Substitutions in a nanobody against a bacterial ATP synthase delta/epsilon subunit domain

Target, a bacterial ATP synthase F1 complex delta/epsilon subunit N-terminal domain-containing protein: MINCIITSFKKTIVYKNVQNIILPAFSGQMQILPGHAESFILLRKGNIFLRQLNKEDEIIQNINGECHIKNDVVTIIL

Starting nanobody: QVQLVESGGGSVQAGGSLRLSCAASGYTSSIAVMAWFRQAPGKGDERVAVIIIITGFTNYADSVKGRFTISQDNAKNTVYLQMNSLKPEDTALYYCASALYRDGKESEYNWGQGTQVTVSS

Predicted structure:
């Protein structure tokens, strides 16, 4: 499972037990699954999709951001 | 309640260095994020540096990249801001902020009271 941390200018939200994340990377849509290697990804304007176990999917609008993936922690700094 | 105590501020001449510390205590959940902000006279707040506690991932404002470094001591729940090559425009009240690791809920930052940094020509 993935834990996702999204930090905006003065707020942070954490999503635990995420099955997968879809990111609007500059290379196109990108799916992150558990076990993904450490990565640094620049995000373009688009939607971030999070699928959590036994919960409704989350959709987060992104304008500009940076994403870091390490040890099943996905961090998005906006 | 999370309590944040800043230290290390003071006066320095341009080109000099200072190191700020922010110690966190009093929390009931793990801390997810710590950050340094500054407020200069007549300007809005600027987020200077951010660190994600679990991974050590950092991010900086363009105005300080290459000059400032945020770091952490996980054993003490303390973050540092090493400020090098200081300029008069770095003069500001510097304060730290933290956000807790809370599932599914937006957390606003908890704020310290700040420490003054003054850089003279």
């Amino acid at each position: 499972m993935i834990n996702c941390i999204i930090t905006s200018f003065k707020k942070t939200i954490v999503y635990k037990n995420v099955q997968n994340i879809i990111l609007p990377a500059f290379s196109g849509q990108m799916q992150i699954l558990p076990g993904h290697a450490e990565s640094f990804i620049l995000l373009r304007k688009g939607n971030i999709f999070l699928r959590q176990l036994n919960k409704e999917d989350e959709i987060i609008q992104n304008i500009n951001g940076e994403c870091h993936i390490k040890n099943d922690v996905v961090t998005i700094i906006l | 309640q999370v309590q944040l105590v800043e230290s290390g501020g003071g006066s320095v001449q341009a080109g000099g260095s200072l190191r700020l510390s922010c110690a966190a205590s009093g929390y009931t959940s793990s801390i997810a994020v710590m950050a340094w902000f500054r407020q200069a006279p007549g300007k809005g707040d600027e987020r200077v540096a951010v660190i994600i506690i679990i991974t050590g991932f950092t991010n900086y404002a363009d105005s300080v990249k290459g000059r400032f470094t945020i770091s952490q001591d996980n054993a003490k729940n303390t973050v540092y801001l090493q400020m090098n090559s200081l300029k008069p425009e770095d003069t500001a009240l510097y304060y730290c902020a933290s956000a807790l690791y809370r599932d599914g809920k937006e957390s606003e930052y908890n704020w310290g009271q700040g420490t003054q940094v003054t850089v003279s020509s």

The site was mostly strand. It included the target's N3 and I5, a stretch from T7 to K16 running through a lysine-bearing loop, and a patch formed by F40, E66, H68, V73, T75 and I77. The nanobody met the patch with CDR2, the loop largely with its framework, and the strand around T12 and V14 with CDR3. Numbering was sequential along each chain and followed no antibody scheme. All structures and binding effects were predicted from modelled interfaces, and none was measured.

The first design carried F57Y in CDR2. Its predicted affinity was higher than that of the starting nanobody. F57 had rested against the target's F40, H68, T75 and I77. Tyrosine kept all but T75 and added a hydrogen bond to the target's E66. The hydroxyl probably suited a spot where a hydrophobic patch bordered a carboxylate. This design became the running best.

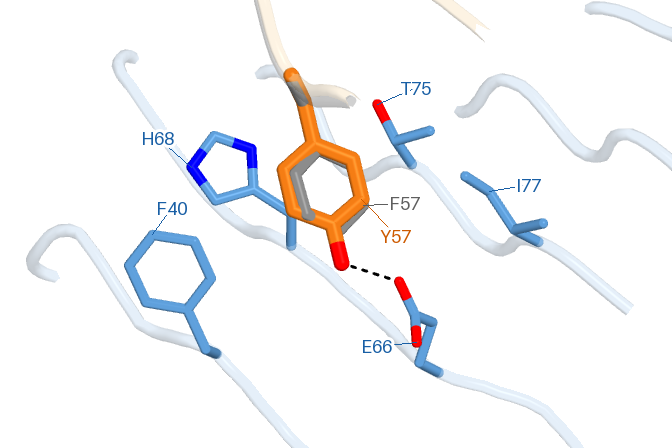
F57Y beside the target's F40, E66, H68, T75 and I77, with the old side chain gray, the new one orange and target residues blue. Throughout, dashed lines are the polar contacts of just the one model drawn; the text follows the consensus of the predictions, so the two can differ.

The binder with T58R in CDR2 and D103W in CDR3 was predicted to underperform the running best. T58 had only grazed the target's E66, and arginine found no lasting partner. W103 lay against the target's N3, V14, Y15 and K16 but gave up the aspartate's hydrogen bond to the K16 backbone, while the binder's Y101 lost its bond to N3. The added surface may not have repaid those polar losses, though neither substitution was tested separately.

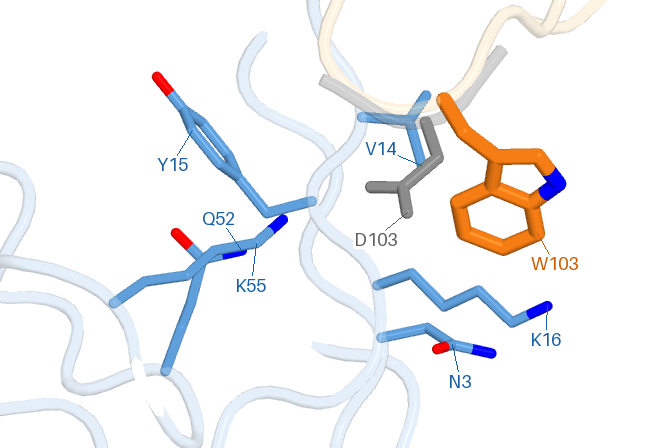
D103W with the target's N3, V14, Y15 and K16.

Y101A in CDR3 was modelled as an impairment to binding. The tyrosine had hydrogen-bonded to the target's N3 and covered I5, V14 and K16, whereas alanine only brushed V14. The binder's Y109 picked up hydrogen bonds in the target's loop region, but these apparently did not compensate for removing the side chain.

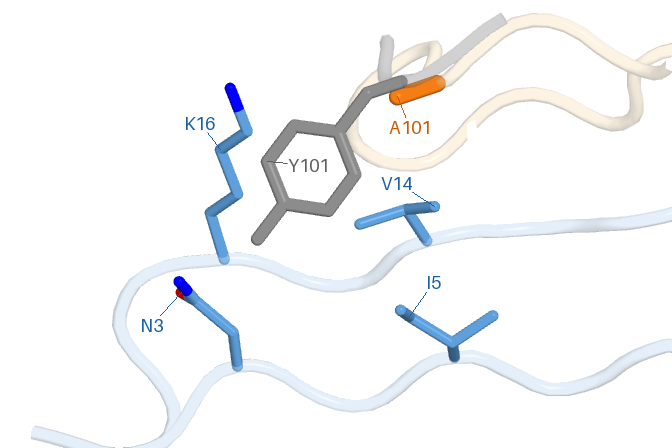
Y101A with the target's N3, I5, V14 and K16.

For G104R in CDR3, the computed affinity was an improvement over the running best. Glycine had offered only a backbone hydrogen bond with the target's V14. Arginine kept it, lay along Y15, hydrogen-bonded to Q52 and the K16 backbone, and formed a salt bridge with E58. Its long stem and charged tip seemed well matched to an aromatic surface with polar partners beyond. G104R joined F57Y in the running best.

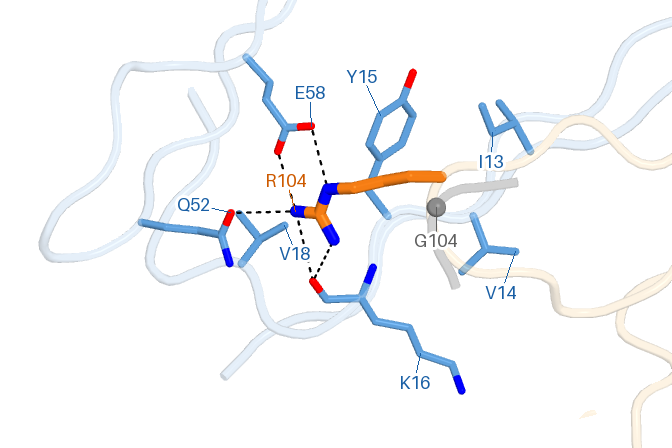
G104R among the target's V14, Y15, K16, Q52 and E58.

Placed in the running best, I52L in CDR2 and S107D in CDR3 were together predicted to be unfavorable to binding. Leucine kept the contact with the target's T75 and added I77, while the binder's nearby I54 lost the target's V73. D107 made the same backbone hydrogen bond with the target's T12 as serine had. These small shifts did not clearly explain the decline.

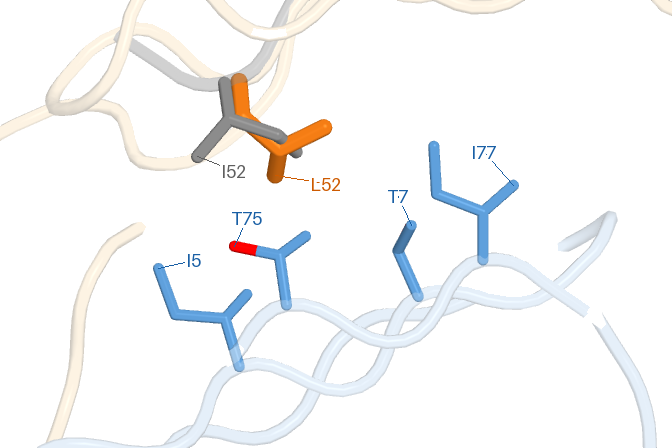
I52L near the target's T75 and I77.

Taken alone, Y101D was expected to bind about as tightly as the running best. Aspartate gave up the tyrosine's hydrogen bond to the target's N3 and its cover of I5 and V14, but formed a salt bridge with K16. Since alanine had fared worse here, the charge pair probably made up for the missing ring. The running best kept Y101.

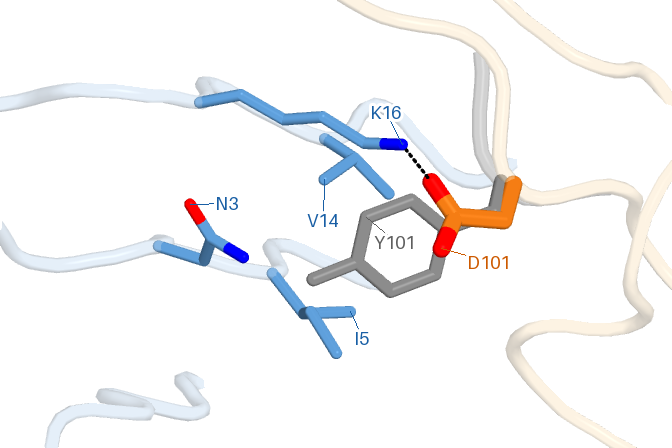
Y101D with the target's N3, I5, V14 and K16.

The R102M variant, changed in CDR3, had about the same predicted affinity as the running best. Arginine and methionine each made only glancing contact with the target's V14, so the positive charge seemed to contribute little. R102 stayed.

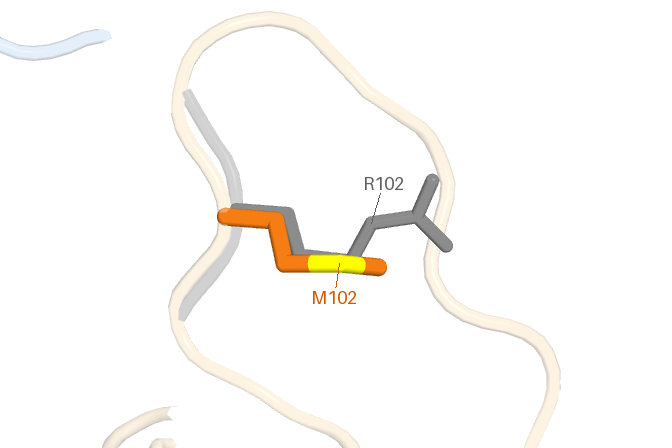
R102M, with no target residue close enough to be drawn.

The binder with Y57N in CDR2 and A99V in CDR3 fell far short of the running best in predicted binding. Asparagine kept only the target's H68, losing F40, I77 and the hydrogen bond to E66, and the binder's N59 also let go of E66. Valine sat more closely against the target's T12 than alanine had. Loss of the aromatic ring was the likelier cause, although the pairing left that unproven.

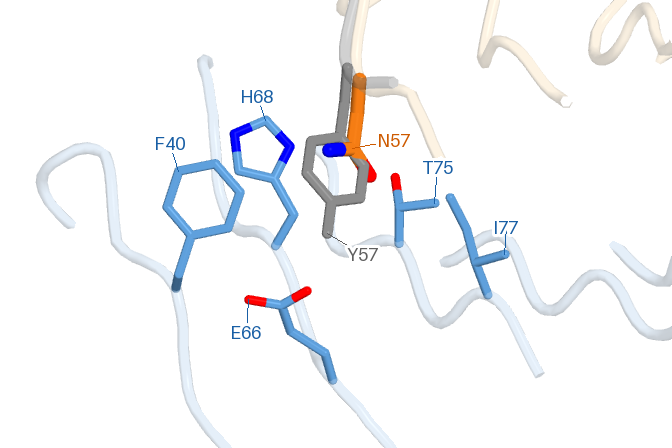
Y57N with the target's F40, E66, H68, T75 and I77.

Y101L with K105H, both in CDR3, came out as a large predicted impairment. Leucine still touched the target's I5 and V14 but had neither the N3 hydrogen bond nor any contact with K16. Histidine, like lysine before it, only skimmed the target's T12 and I13. Elsewhere, the binder's Y109 lost hydrogen bonds to the target's T7 and K10. Alongside the alanine and aspartate results, this suggested that position 101 needed a polar interaction, though K105H may have shared the blame.

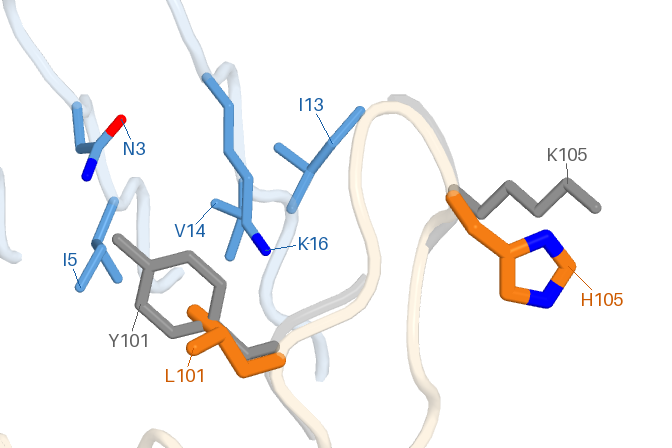
Y101L and K105H with the target's N3, I5, I13, V14 and K16.

For R104F, the computed affinity showed a steep decline from the running best. Phenylalanine hardly reached the target's V14 and K55. All of the arginine's interactions disappeared, including the E58 salt bridge and even the backbone hydrogen bond with V14. A nonpolar ring had no means of replacing the bonds made by the charged tip.

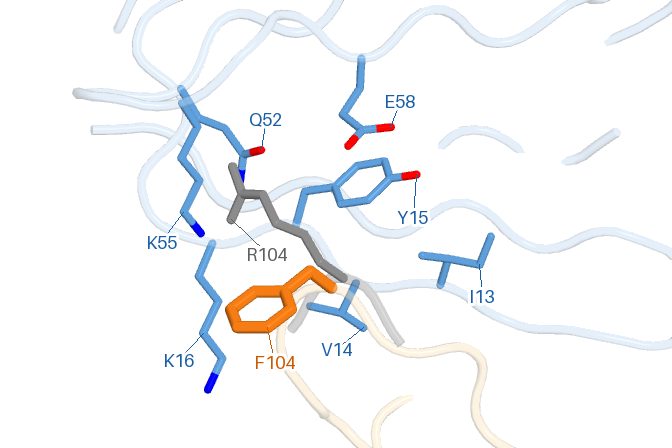
R104F near the target's V14, Y15, Q52, K55 and E58.

R104W, placed in the running best, was predicted to be strongly unfavorable to binding. Tryptophan preserved the hydrogen bonds to the backbone of the target's V14 and K16 and lay against Y15 and Q52. It lacked the E58 salt bridge and the hydrogen bond to Q52. With so much else retained, those polar interactions looked like the main source of arginine's advantage.

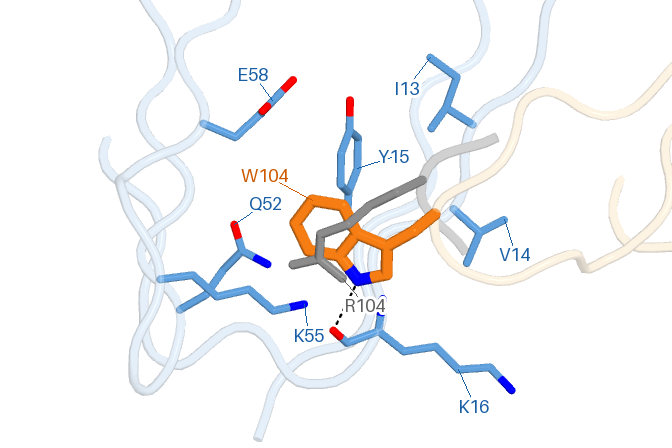
R104W with the target's V14, Y15, K16, Q52 and E58.

Taken together, A99T and K105E in CDR3 were expected to bind the target more tightly than the running best. Alanine had scarcely met the target's T12, whereas threonine settled against it and formed a hydrogen bond. E105 remained at the margin of the target's T12 and I13, though a negative charge might have suited this lysine-rich stretch. The binder's V33 also gained contact with the target's T7 as Y109 lost its bond there. Neither substitution could be credited alone, and both were carried into the running best.

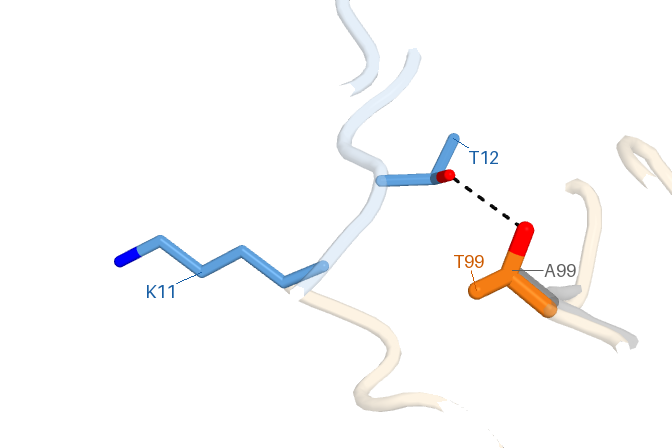
A99T beside the target's K11 and T12.

With A32V in CDR1 and S107T in CDR3, predicted affinity was lower than that of the running best. Alanine had been in slight contact with the target's T12, and valine instead reached I5. T107 kept the backbone hydrogen bond with T12. The contacts offered no evident reason for the drop.

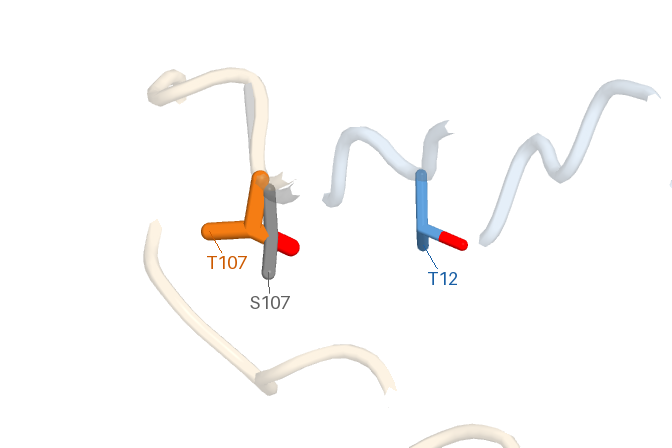
S107T beside the target's T12.

The binder with Y109M in CDR3 roughly matched the running best in predicted binding. Methionine lost the tyrosine's contact with the target's F9 but stayed against K10 and kept the backbone hydrogen bond to it. The framework residues F37 and D45 regained K10, the latter through a salt bridge, which may have offset the missing ring. Y109 was retained.

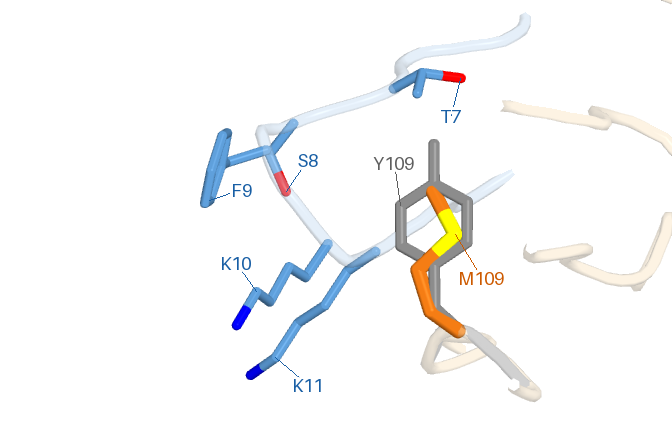
Y109M at the target's F9, K10 and K11.

A32V on its own was modelled as an impairment to binding. Valine reached the target's I5 and V14, which alanine had not, but the binder's Y101 lost its contact with I5. The larger side chain may have competed with the tyrosine for that surface. The substitution was also sufficient to account for the earlier decline alongside S107T.

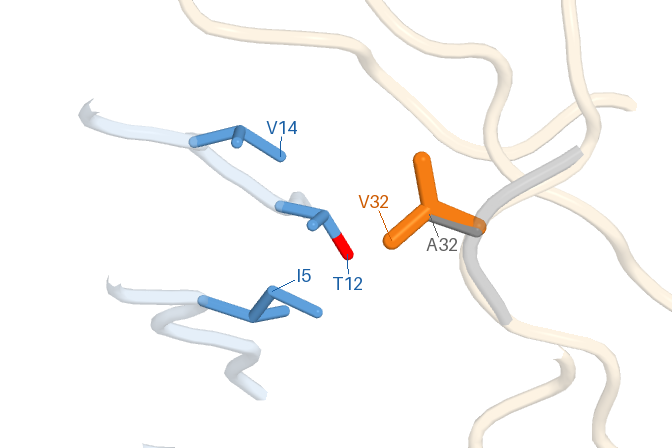
A32V with the target's I5, T12 and V14.

For A32V combined with Y101D, the computed affinity showed no real departure from the running best. Valine again touched the target's I5 and V14, while aspartate exchanged the tyrosine's contacts for a salt bridge with K16. That valine carried no apparent cost once the ring was gone supported the idea of crowding between binder positions 32 and 101. The pair was not adopted.

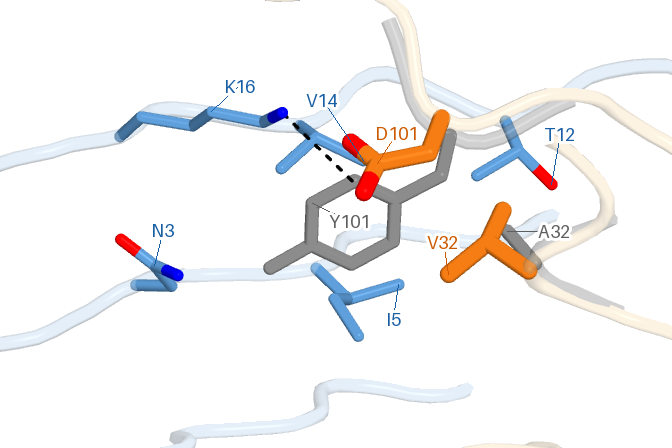
A32V and Y101D with the target's N3, I5, V14 and K16.

R104L was predicted to be very unfavorable to binding. Leucine kept the backbone hydrogen bond with the target's V14 and touched Y15 and K55, but lost the bonds to K16, Q52 and E58. As with phenylalanine and tryptophan, hydrophobic bulk appeared to be a poor replacement for arginine's charge and hydrogen bonding.

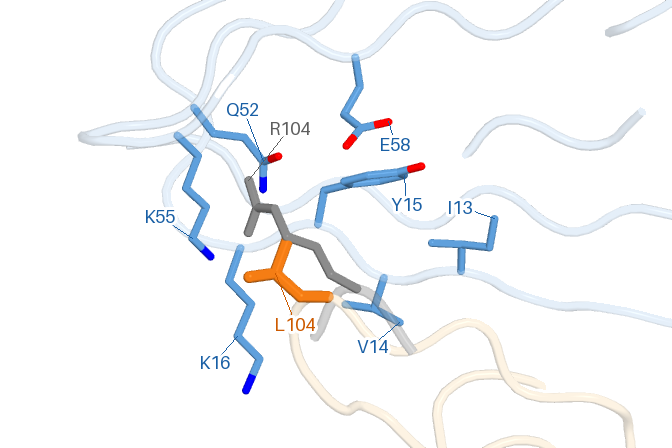
R104L with the target's V14, Y15, Q52, K55 and E58.

Taken alone, R102G was expected to bind far less tightly than the running best. Arginine had only brushed the target's V14, and glycine only brushed K16. However, the binder's R104 lost its hydrogen bond to the K16 backbone, and its V33 and Y109 lost the target's T7 and F9, respectively. Because methionine had been tolerated, glycine probably did its harm by loosening or reshaping CDR3.

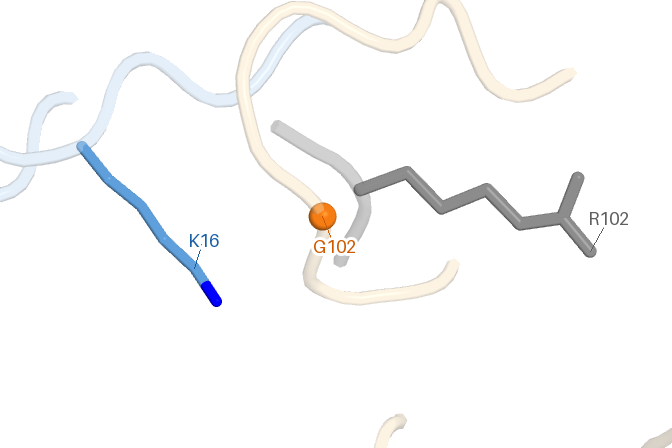
R102G near the target's K16.

With Y101D and Y109M together, predicted affinity was about the same as that of the running best. D101 again traded the ring's contacts for a salt bridge with the target's K16. M109 held the target's K10 but not F9, and the binder's F37 and D45 returned to K10. Each substitution had been neutral alone, and combining them revealed no benefit, so the running best stood.

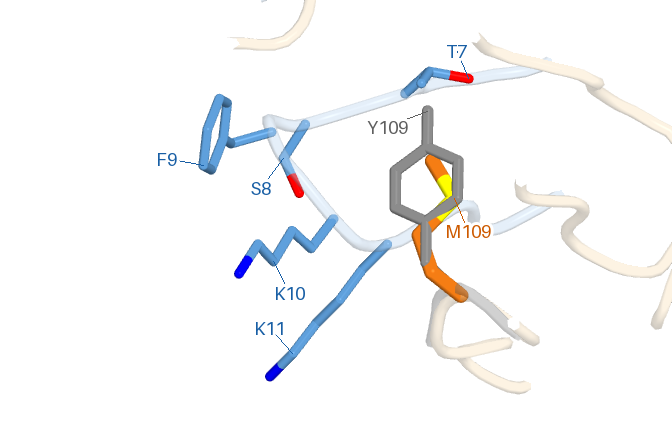
Y109M with the target's F9, K10 and K11.

The best design overall carried F57Y, A99T, G104R and K105E. It was predicted to bind far better than the starting nanobody, and its interface was modelled with confidence.

Final nanobody: QVQLVESGGGSVQAGGSLRLSCAASGYTSSIAVMAWFRQAPGKGDERVAVIIIITGYTNYADSVKGRFTISQDNAKNTVYLQMNSLKPEDTALYYCASTLYRDREESEYNWGQGTQVTVSS

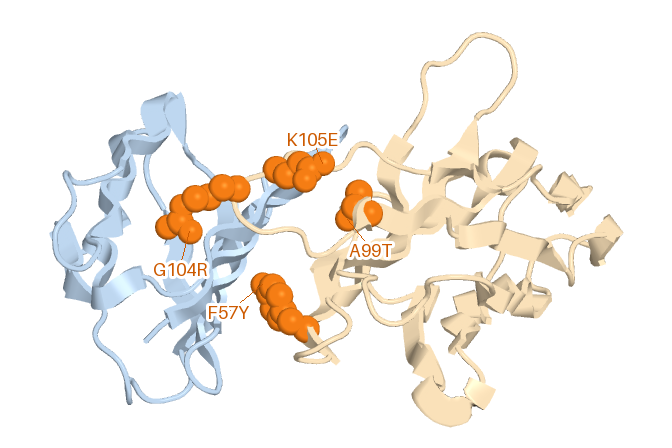
The final complex, with the target pale blue, the binder pale orange and side chains that differ from the start shown as orange spheres.

For this target, the predictions favored aromatic and aliphatic contact supported by well-placed polar groups. At binder position 104 they favored arginine, lying along the target's Y15 and reaching Q52 and E58. At 57 they favored tyrosine, covering the target's F40, H68 and I77 while bonding to E66. Position 101 accepted either tyrosine, bonding to the target's N3, or aspartate, pairing with K16. Threonine at 99, facing the target's T12, and glutamate at 105 were favored as a pair. Beneath these side chains, binder residues 104, 107 and 109 made backbone hydrogen bonds with the target's V14, T12 and K10, and methionine served as well as tyrosine at 109.

The predictions argued against hydrophobic replacements at 104, alanine at 101, valine at 32 while Y101 was present, and glycine at 102, even though that position hardly met the target. Asparagine at 57, leucine at 101 and tryptophan at 103 were also suspect, as were their partner substitutions and the I52L and S107D pair, but all of these were seen only in combination.